Design review of a minibinder against bacterial carbon monoxide dehydrogenase

Target sequence: MLIEGKFTVKAPIKKLWDMLLEPETLGACVPGAEKIEKIDDKTYDAVVKQRVGPIKVKLSFRSVLTKVEPPTHLELEGEGEDVTKLGHIKQKTVVDMKEVGGGDVEVSYKADVNMVGKLAMFGDRIMRAKAKQVEQEFTKALQEKLKGVA

Starting binder sequence: SEEEEEYLLRRAFYYMNKMFDYYDGDGEKEVDGYMIKDAFEDEELFKRFFKRFVREVEGADELAERLWRALERL

A model of the two together, with the target as the first chain:
Amino acid sequence: MLIEGKFTVKAPIKKLWDMLLEPETLGACVPGAEKIEKIDDKTYDAVVKQRVGPIKVKLSFRSVLTKVEPPTHLELEGEGEDVTKLGHIKQKTVVDMKEVGGGDVEVSYKADVNMVGKLAMFGDRIMRAKAKQVEQEFTKALQEKLKGVA
Amino acid sequence: SEEEEEYLLRRAFYYMNKMFDYYDGDGEKEVDGYMIKDAFEDEELFKRFFKRFVREVEGADELAERLWRALERL
Repeated sequence: MLIEGKFTVKAPIKKLWDMLLEPETLGACVPGAEKIEKIDDKTYDAVVKQRVGPIKVKLSFRSVLTKVEPPTHLELEGEGEDVTKLGHIKQKTVVDMKEVGGGDVEVSYKADVNMVGKLAMFGDRIMRAKAKQVEQEFTKALQEKLKGVA
Repeated sequence: SEEEEEYLLRRAFYYMNKMFDYYDGDGEKEVDGYMIKDAFEDEELFKRFFKRFVREVEGADELAERLWRALERL
């Protein structure tokens, strides 16, 4: 399943780049994040709680940065499992950032997401709506954190 | 039984997906001033959206509750 989107953040591109790779910033901005740890230069572990309607999902993820070209291009791969055994998820994601004028950075992402088990029973429209909700909450939190540093 | 619970769960995913496709897509946009995303956060709103989706058939309240409970128990 291909999930893609883009959003705009008002920030210097290098500052935004550094924040996106910082586990403390990710933990504060990723909705439902309970723990995000940097294991080494390219590896992150995370525990993230989410809801889809009445369904509660708690994912334990490992993500690996597979290509890092500061400050504009990032590729990562990850996989995780729901702790209550709803299924497995794998993802491959490409992130591009570019300055678009007025102090804005446009962040574009494309994620190839594969789910197995009960997680695979969610329809595309629900999953895209959930992805958009997560994006919007992340962007809002990130923008608020950047205002505190201005 | 496990067979009954699995059947109920498959029905719950079916209706959850179909309701979302309808209310977020080409169907009605609101029920009582709420959107489908609100119905996914609240059992009583879920029942309202479900009953309207199935045109208030007999037993709709009880079925909606059973579907919600099946999803909640996952």

All structures were computer models, and the effects on binding were predicted from them rather than measured.

1. The first candidate combined D24H, L71D and E72I and ranked far lower than the starting design, which remained the baseline. In the baseline, binder Asp24 on helix 1 made a salt bridge and a backbone hydrogen bond to target Arg125. On helix 4, Leu71 lay against target Pro54 and Ile55, while Glu72 only grazed that proline. The candidate could not be placed reliably on the target. Removing a charge pair and putting a charge on a nonpolar patch were both plausible causes.

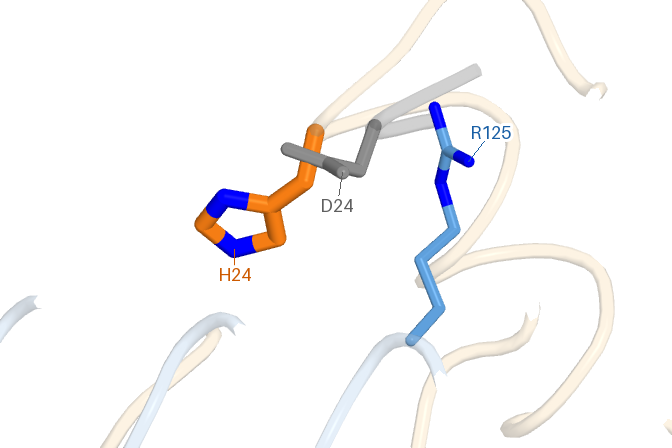
D24H is overlaid on the baseline pose beside target Arg125, with the old side chain gray, the new one orange and the target residue blue. Only one of the repeated predictions is pictured each time, with dashes for its possible hydrogen bonds; the text follows the consensus of the predictions, so the two can differ.

2. With I36R, on binder helix 2, predicted binding was reduced. Neither isoleucine nor arginine made lasting contact with the target, but nearby binder Phe40 lost its packing against target Gly53 and Ile126. The effect was probably indirect, with Ile36 helping to hold that part of the binder in position.

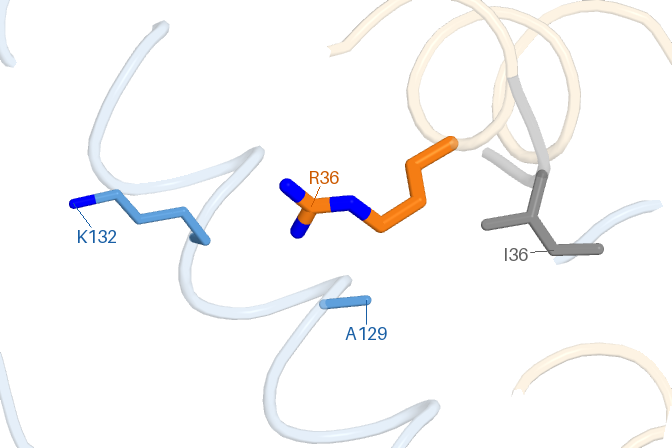
I36R is shown with target Ala129 and Lys132, the old binder overlaid on the new pose.

3. D24F alone had a strongly negative predicted effect. Phenylalanine removed the carboxylate that had paired with target Arg125, and the model gave no dependable binding arrangement. A bulky, neutral ring was apparently a poor substitute for a small acid beside that positive charge.

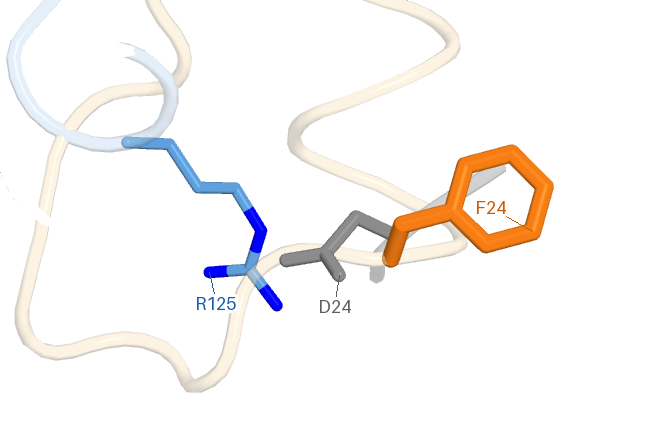
D24F is overlaid on the baseline pose next to target Arg125.

4. D24P, at the same position, was predicted to weaken binding greatly, and no convincing complex emerged. Proline could not form the salt bridge to target Arg125 and may also have distorted binder helix 1. Since phenylalanine had fared similarly, loss of the aspartate was the simplest shared explanation.

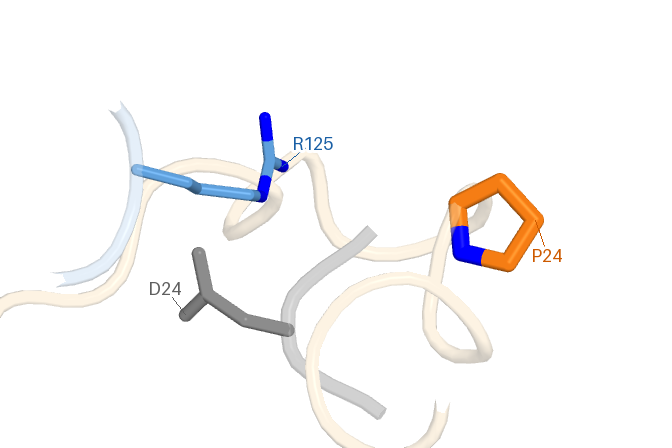
D24P appears with target Arg125, superimposed on the baseline pose.

5. E41A, in a binder loop, left predicted binding essentially unchanged and was not kept. Glu41 had formed a salt bridge with target Arg51, whereas alanine had no consistent partner. Elsewhere, binder Asp21 went from packing against target Arg125 to a salt bridge with it, and binder Phe40 traded target Gly53 for Ala129 and Lys130. Either the original charge pair contributed little or these adjustments made up for it.

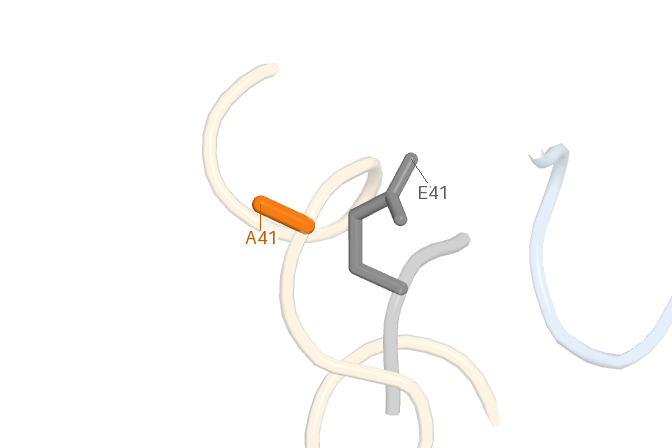
E41A is shown with the old binder overlaid on the new pose and no target residue near enough to draw.

6. The candidate carrying F13L, on helix 1, ranked far lower. Binder Phe13 had spanned target Ile55, Met121 and Phe122, and leucine no longer reached Ile55. Binder Met16 also lost target Ile126, and binder Leu74 lost target Lys118. New contacts, including a salt bridge from binder Glu6 to target Lys118, did not compensate. This nonpolar patch seemed to need the reach and broad face of the aromatic ring.

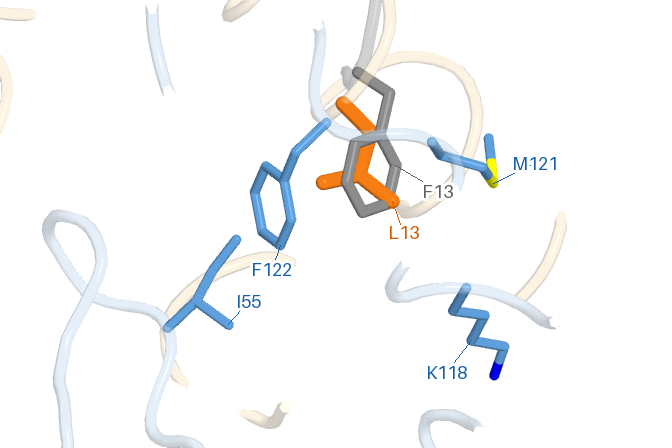
F13L is shown among target Ile55, Lys118, Met121 and Phe122.

7. Together, F13M, L71E and L74W greatly reduced predicted binding. The changes removed the Phe13 ring, put an acid where Leu71 had met target Pro54 and Ile55, and enlarged the binder's last residue, which had rested on target Ile55, Leu86 and Lys118. Any of them could have disrupted nonpolar packing, but the resulting pose was too uncertain to reveal new contacts.

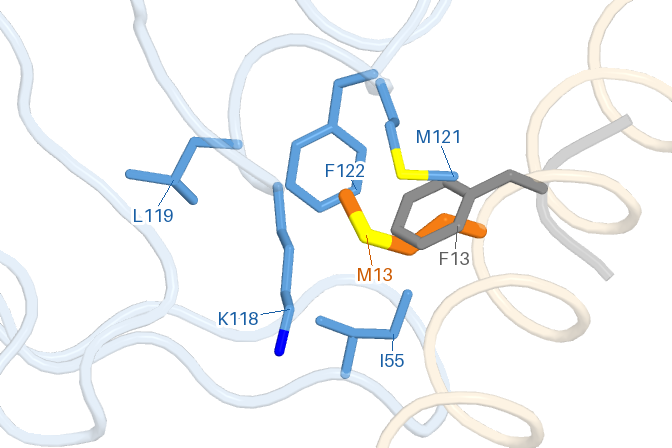
F13M is shown with target Ile55, Lys118, Leu119, Met121 and Phe122.

8. The predicted effect of D24T, L71A and L74V was strongly negative, and the binder had no well-defined position on the target. Threonine lacked the charge to pair with target Arg125, while alanine and valine offered less surface than the leucines that had flanked target Ile55. Earlier results suggested that losing Asp24 could have been enough, so the cost of shortening the leucines remained unknown.

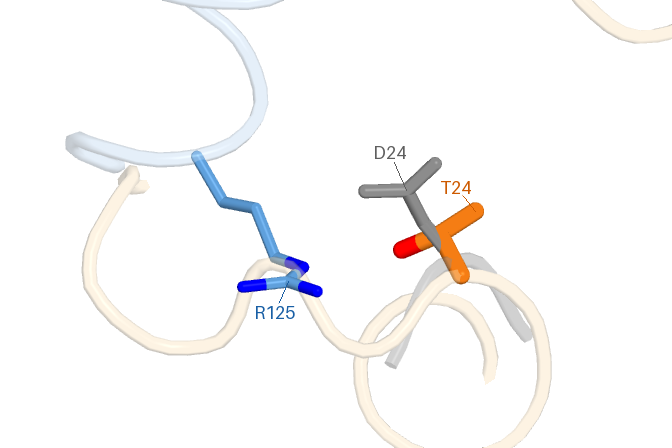
D24T is superimposed on the baseline pose beside target Arg125.

9. R10Q, E41L and W68Q were jointly predicted to weaken binding. On helix 1, Gln10 settled against target Met121, which arginine had only brushed. Leu41 gave up the salt bridge to target Arg51 and leaned on target Gln133. On helix 4, Gln68 scarcely reached target Pro54, where tryptophan had packed. Among other shifts, binder Phe20 lost target Ala129. Aromatic rings pack well against proline, making W68Q a reasonable suspect, although it was not tested alone.

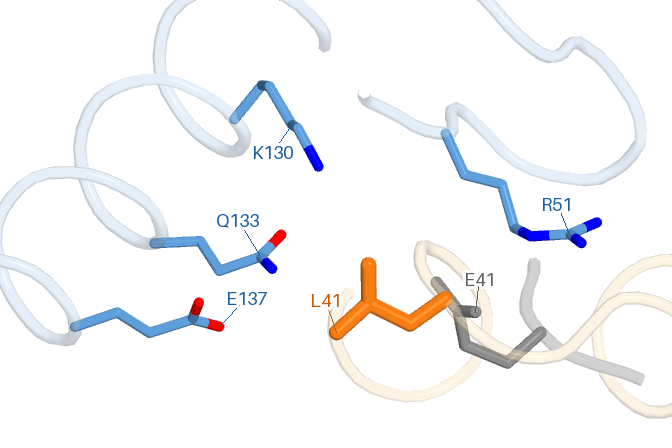
E41L is shown with target Arg51, Lys130, Gln133 and Glu137.

10. With L71W, predicted binding was about the same, and the baseline stood. Like leucine, tryptophan lay against target Pro54 and Ile55. Binder Phe40 gained packing on target Val52 and a backbone hydrogen bond with Gly53, and binder Asp21 formed a salt bridge with target Arg125, but binder Phe20 drew away from Arg125 and Ala129. Position 71 seemed to have room for a larger nonpolar group without benefiting from it.

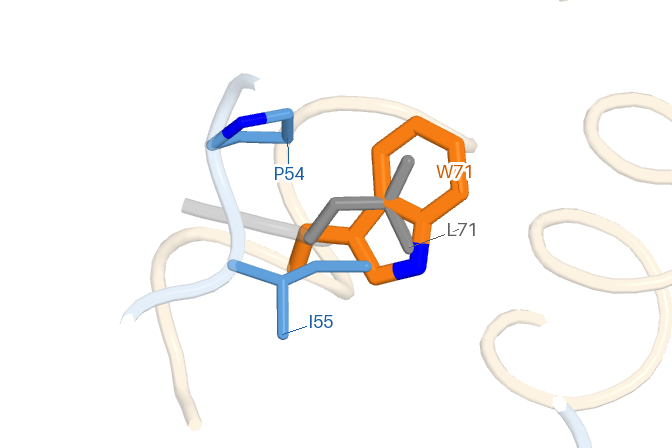
L71W is shown beside target Pro54 and Ile55.

11. A candidate with F13L, D21S and D24R, all on helix 1, ranked far lower. No trustworthy pose was found. The binder had lost both acids facing target Arg125 and gained an arginine that might repel it. F13L had already been very costly alone, however, so the result did not establish a separate penalty for reversing the charge.

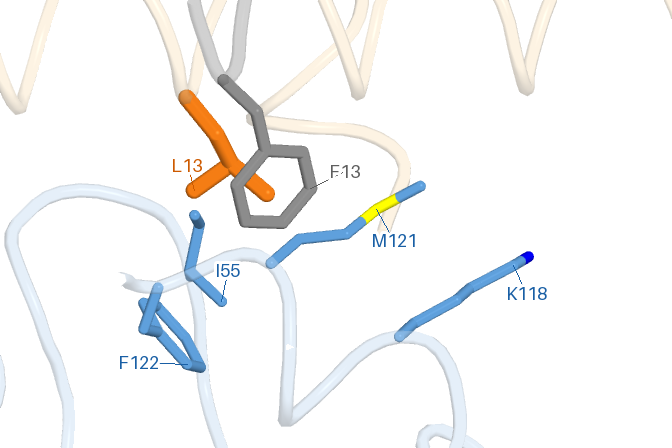
F13L in this candidate is shown with target Ile55, Lys118, Met121 and Phe122.

12. Predicted binding was reduced by the combination of L9M, F20W and F40Y. On helix 1, Met9 kept target Lys118 and added Met121, while Trp20 met target Arg125, Ile126 and Ala129 as phenylalanine had. Phe40 had rested on target Gly53 and Ile126. Tyr40 instead packed against target Val52, Ala129, Lys130 and Gln133 and hydrogen-bonded to the backbone of Gly53, Ile126 and Lys130. The interface looked richer, so the contacts did not explain the decline.

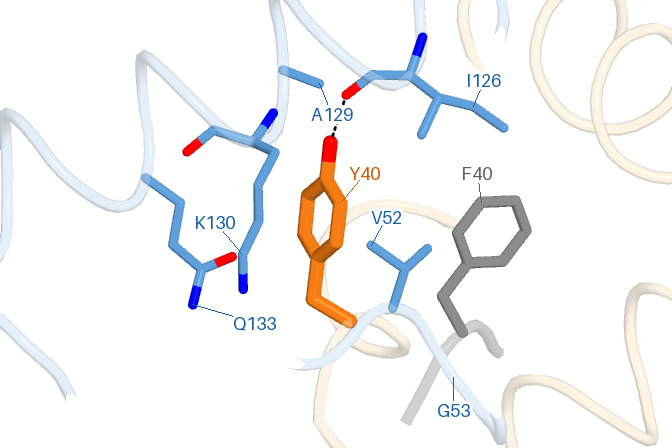
F40Y is shown with target Val52, Gly53, Ile126, Ala129, Lys130 and Gln133, the old binder overlaid on the new pose.

13. N17D, on helix 1, was predicted to weaken binding sharply. Binder Asn17 had hydrogen-bonded to the backbone of target Met121 and Gly123, and with aspartate the model could not settle on a complex. The side chains are almost the same size, but asparagine's amide can donate hydrogen bonds to backbone carbonyls and a carboxylate cannot. The site probably required a neutral donor.

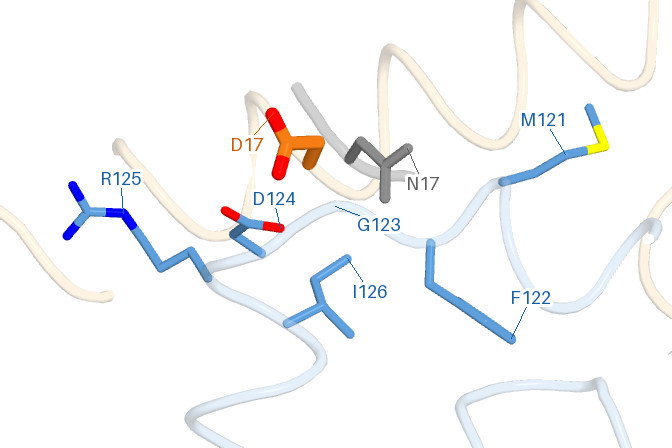
N17D is shown with target Met121, Phe122, Gly123, Asp124, Arg125 and Ile126.

14. W68F, on helix 4, improved predicted binding, and this candidate became the baseline. The smaller ring still rested on target Pro54. Binder Phe40 gained packing against target Val52 and a backbone-to-backbone hydrogen bond with Gly53. Binder Asp21 formed a salt bridge with target Arg125, while binder Phe20 lost Arg125 and Ala129. The same shifts had accompanied L71W without benefit, so they were not a sufficient explanation. Phenylalanine may simply have fitted better beside the proline.

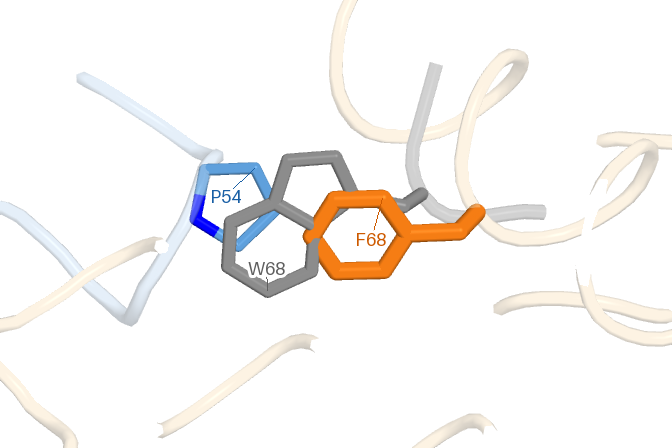
W68F is shown next to target Pro54.

15. Adding D21K, F40L and E41D had a positive predicted effect, and all three joined W68F in the baseline. Binder Lys21 hardly met target Arg125, ending the salt bridge made by Asp21. Leu40 kept the backbone hydrogen bond with target Gly53 and the packing on Ala129 and Gln133 seen in the W68F design, but let go of Val52 and Lys130. Asp41, like Glu41 in that design, lay against target Arg51, paired with Lys130 and hydrogen-bonded to Gln133, though it also came near the like charge of target Glu137. Binder Leu71 lost target Pro54. These contacts offered no clear reason for the gain, and no single change could be credited.

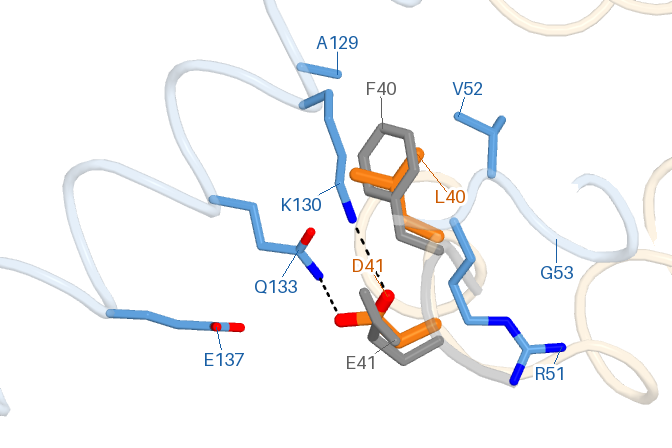
F40L and E41D are shown with target Arg51, Val52, Gly53, Ala129, Lys130, Gln133 and Glu137.

16. K37N, on helix 2, ranked far lower than the new baseline. Binder Lys37 had no persistent contact with the target, yet the asparagine version could not be positioned with confidence. Direct contacts did not account for this. Asparagine favors helices less than lysine does and may have unsettled the segment leading to binder Leu40 and Asp41.

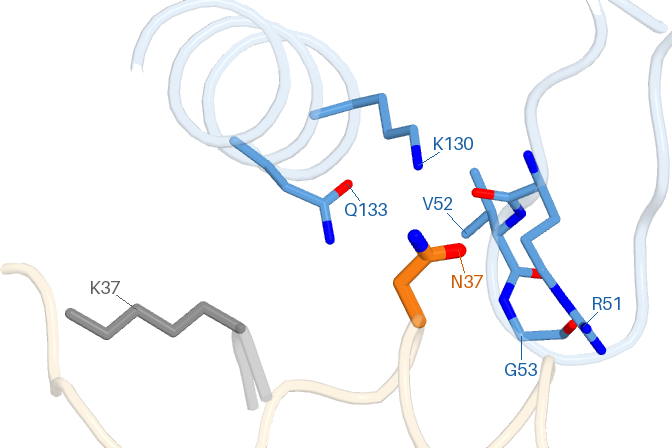
K37N is overlaid on the baseline pose with target Arg51, Val52, Gly53, Lys130 and Gln133.

17. M16F, on helix 1, reduced predicted binding and was not kept. The ring retained target Phe122 and Ile126 but touched Val52 in place of Ile55. Binder Leu71 regained target Pro54, while binder Asp41 lost its salt bridge to target Lys130, and binder Glu43 and Phe46 lost their packing on target Gly53 and Val52, respectively. The rigid ring may have displaced neighboring contacts that flexible methionine had accommodated.

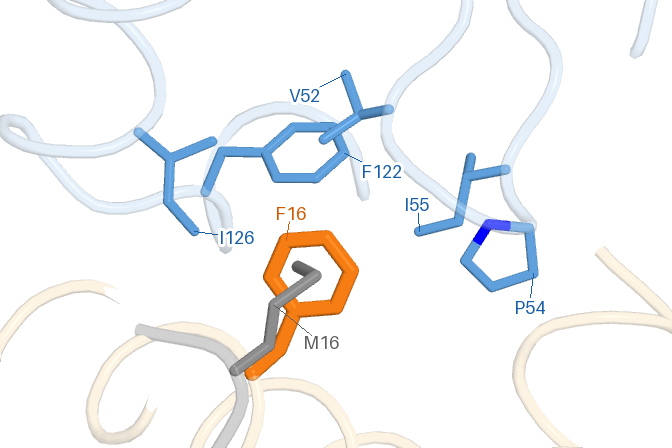
M16F is shown among target Val52, Pro54, Ile55, Phe122 and Ile126.

The best design was candidate 15, carrying D21K, F40L, E41D and W68F. It ranked far higher than the starting design, and its interface was predicted with confidence.

Final binder sequence: SEEEEEYLLRRAFYYMNKMFKYYDGDGEKEVDGYMIKDALDDEELFKRFFKRFVREVEGADELAERLFRALERL

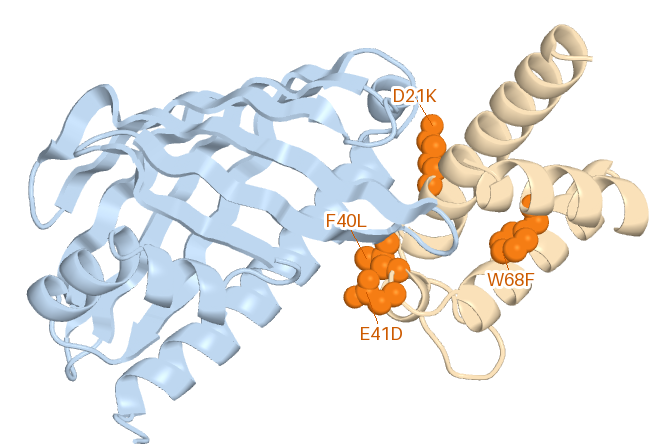
The whole final complex is shown with the target pale blue, the binder pale orange and the side chains that differ from the start as orange spheres.

Overall, the predictions favored a binder that covered the target's nonpolar patch at Ile55, Met121, Phe122 and Ile126 with an aromatic Phe13 and a flexible Met16, supported by Phe20. Beside these, they favored a neutral amide at binder position 17 for the target backbone and an aspartate at 24 next to target Arg125. Asp24 kept only its backbone hydrogen bond in the final model, so its value may have gone beyond charge.

Around target Pro54 and Ile55, the preferred binder side chains were nonpolar: phenylalanine over tryptophan at 68, leucine or tryptophan at 71, and the original leucine at 74, which was never varied alone. Binder Leu40 and Asp41, favored as a set with Lys21, linked target Arg51 and Gly53 to the target helix bearing Ala129, Lys130 and Gln133. Binder Glu43 and Phe46, both untested, added a salt bridge to target Arg51 and packing from Val52 to Pro54.

The predictions argued against shrinking Phe13 to leucine, putting a ring at 16, making position 17 acidic or replacing Asp24. They also disfavored I36R and K37N, although neither position had steady target contact, and both combinations that put an acid at 71. Larger side chains and extra contacts were not in themselves signs of stronger predicted binding.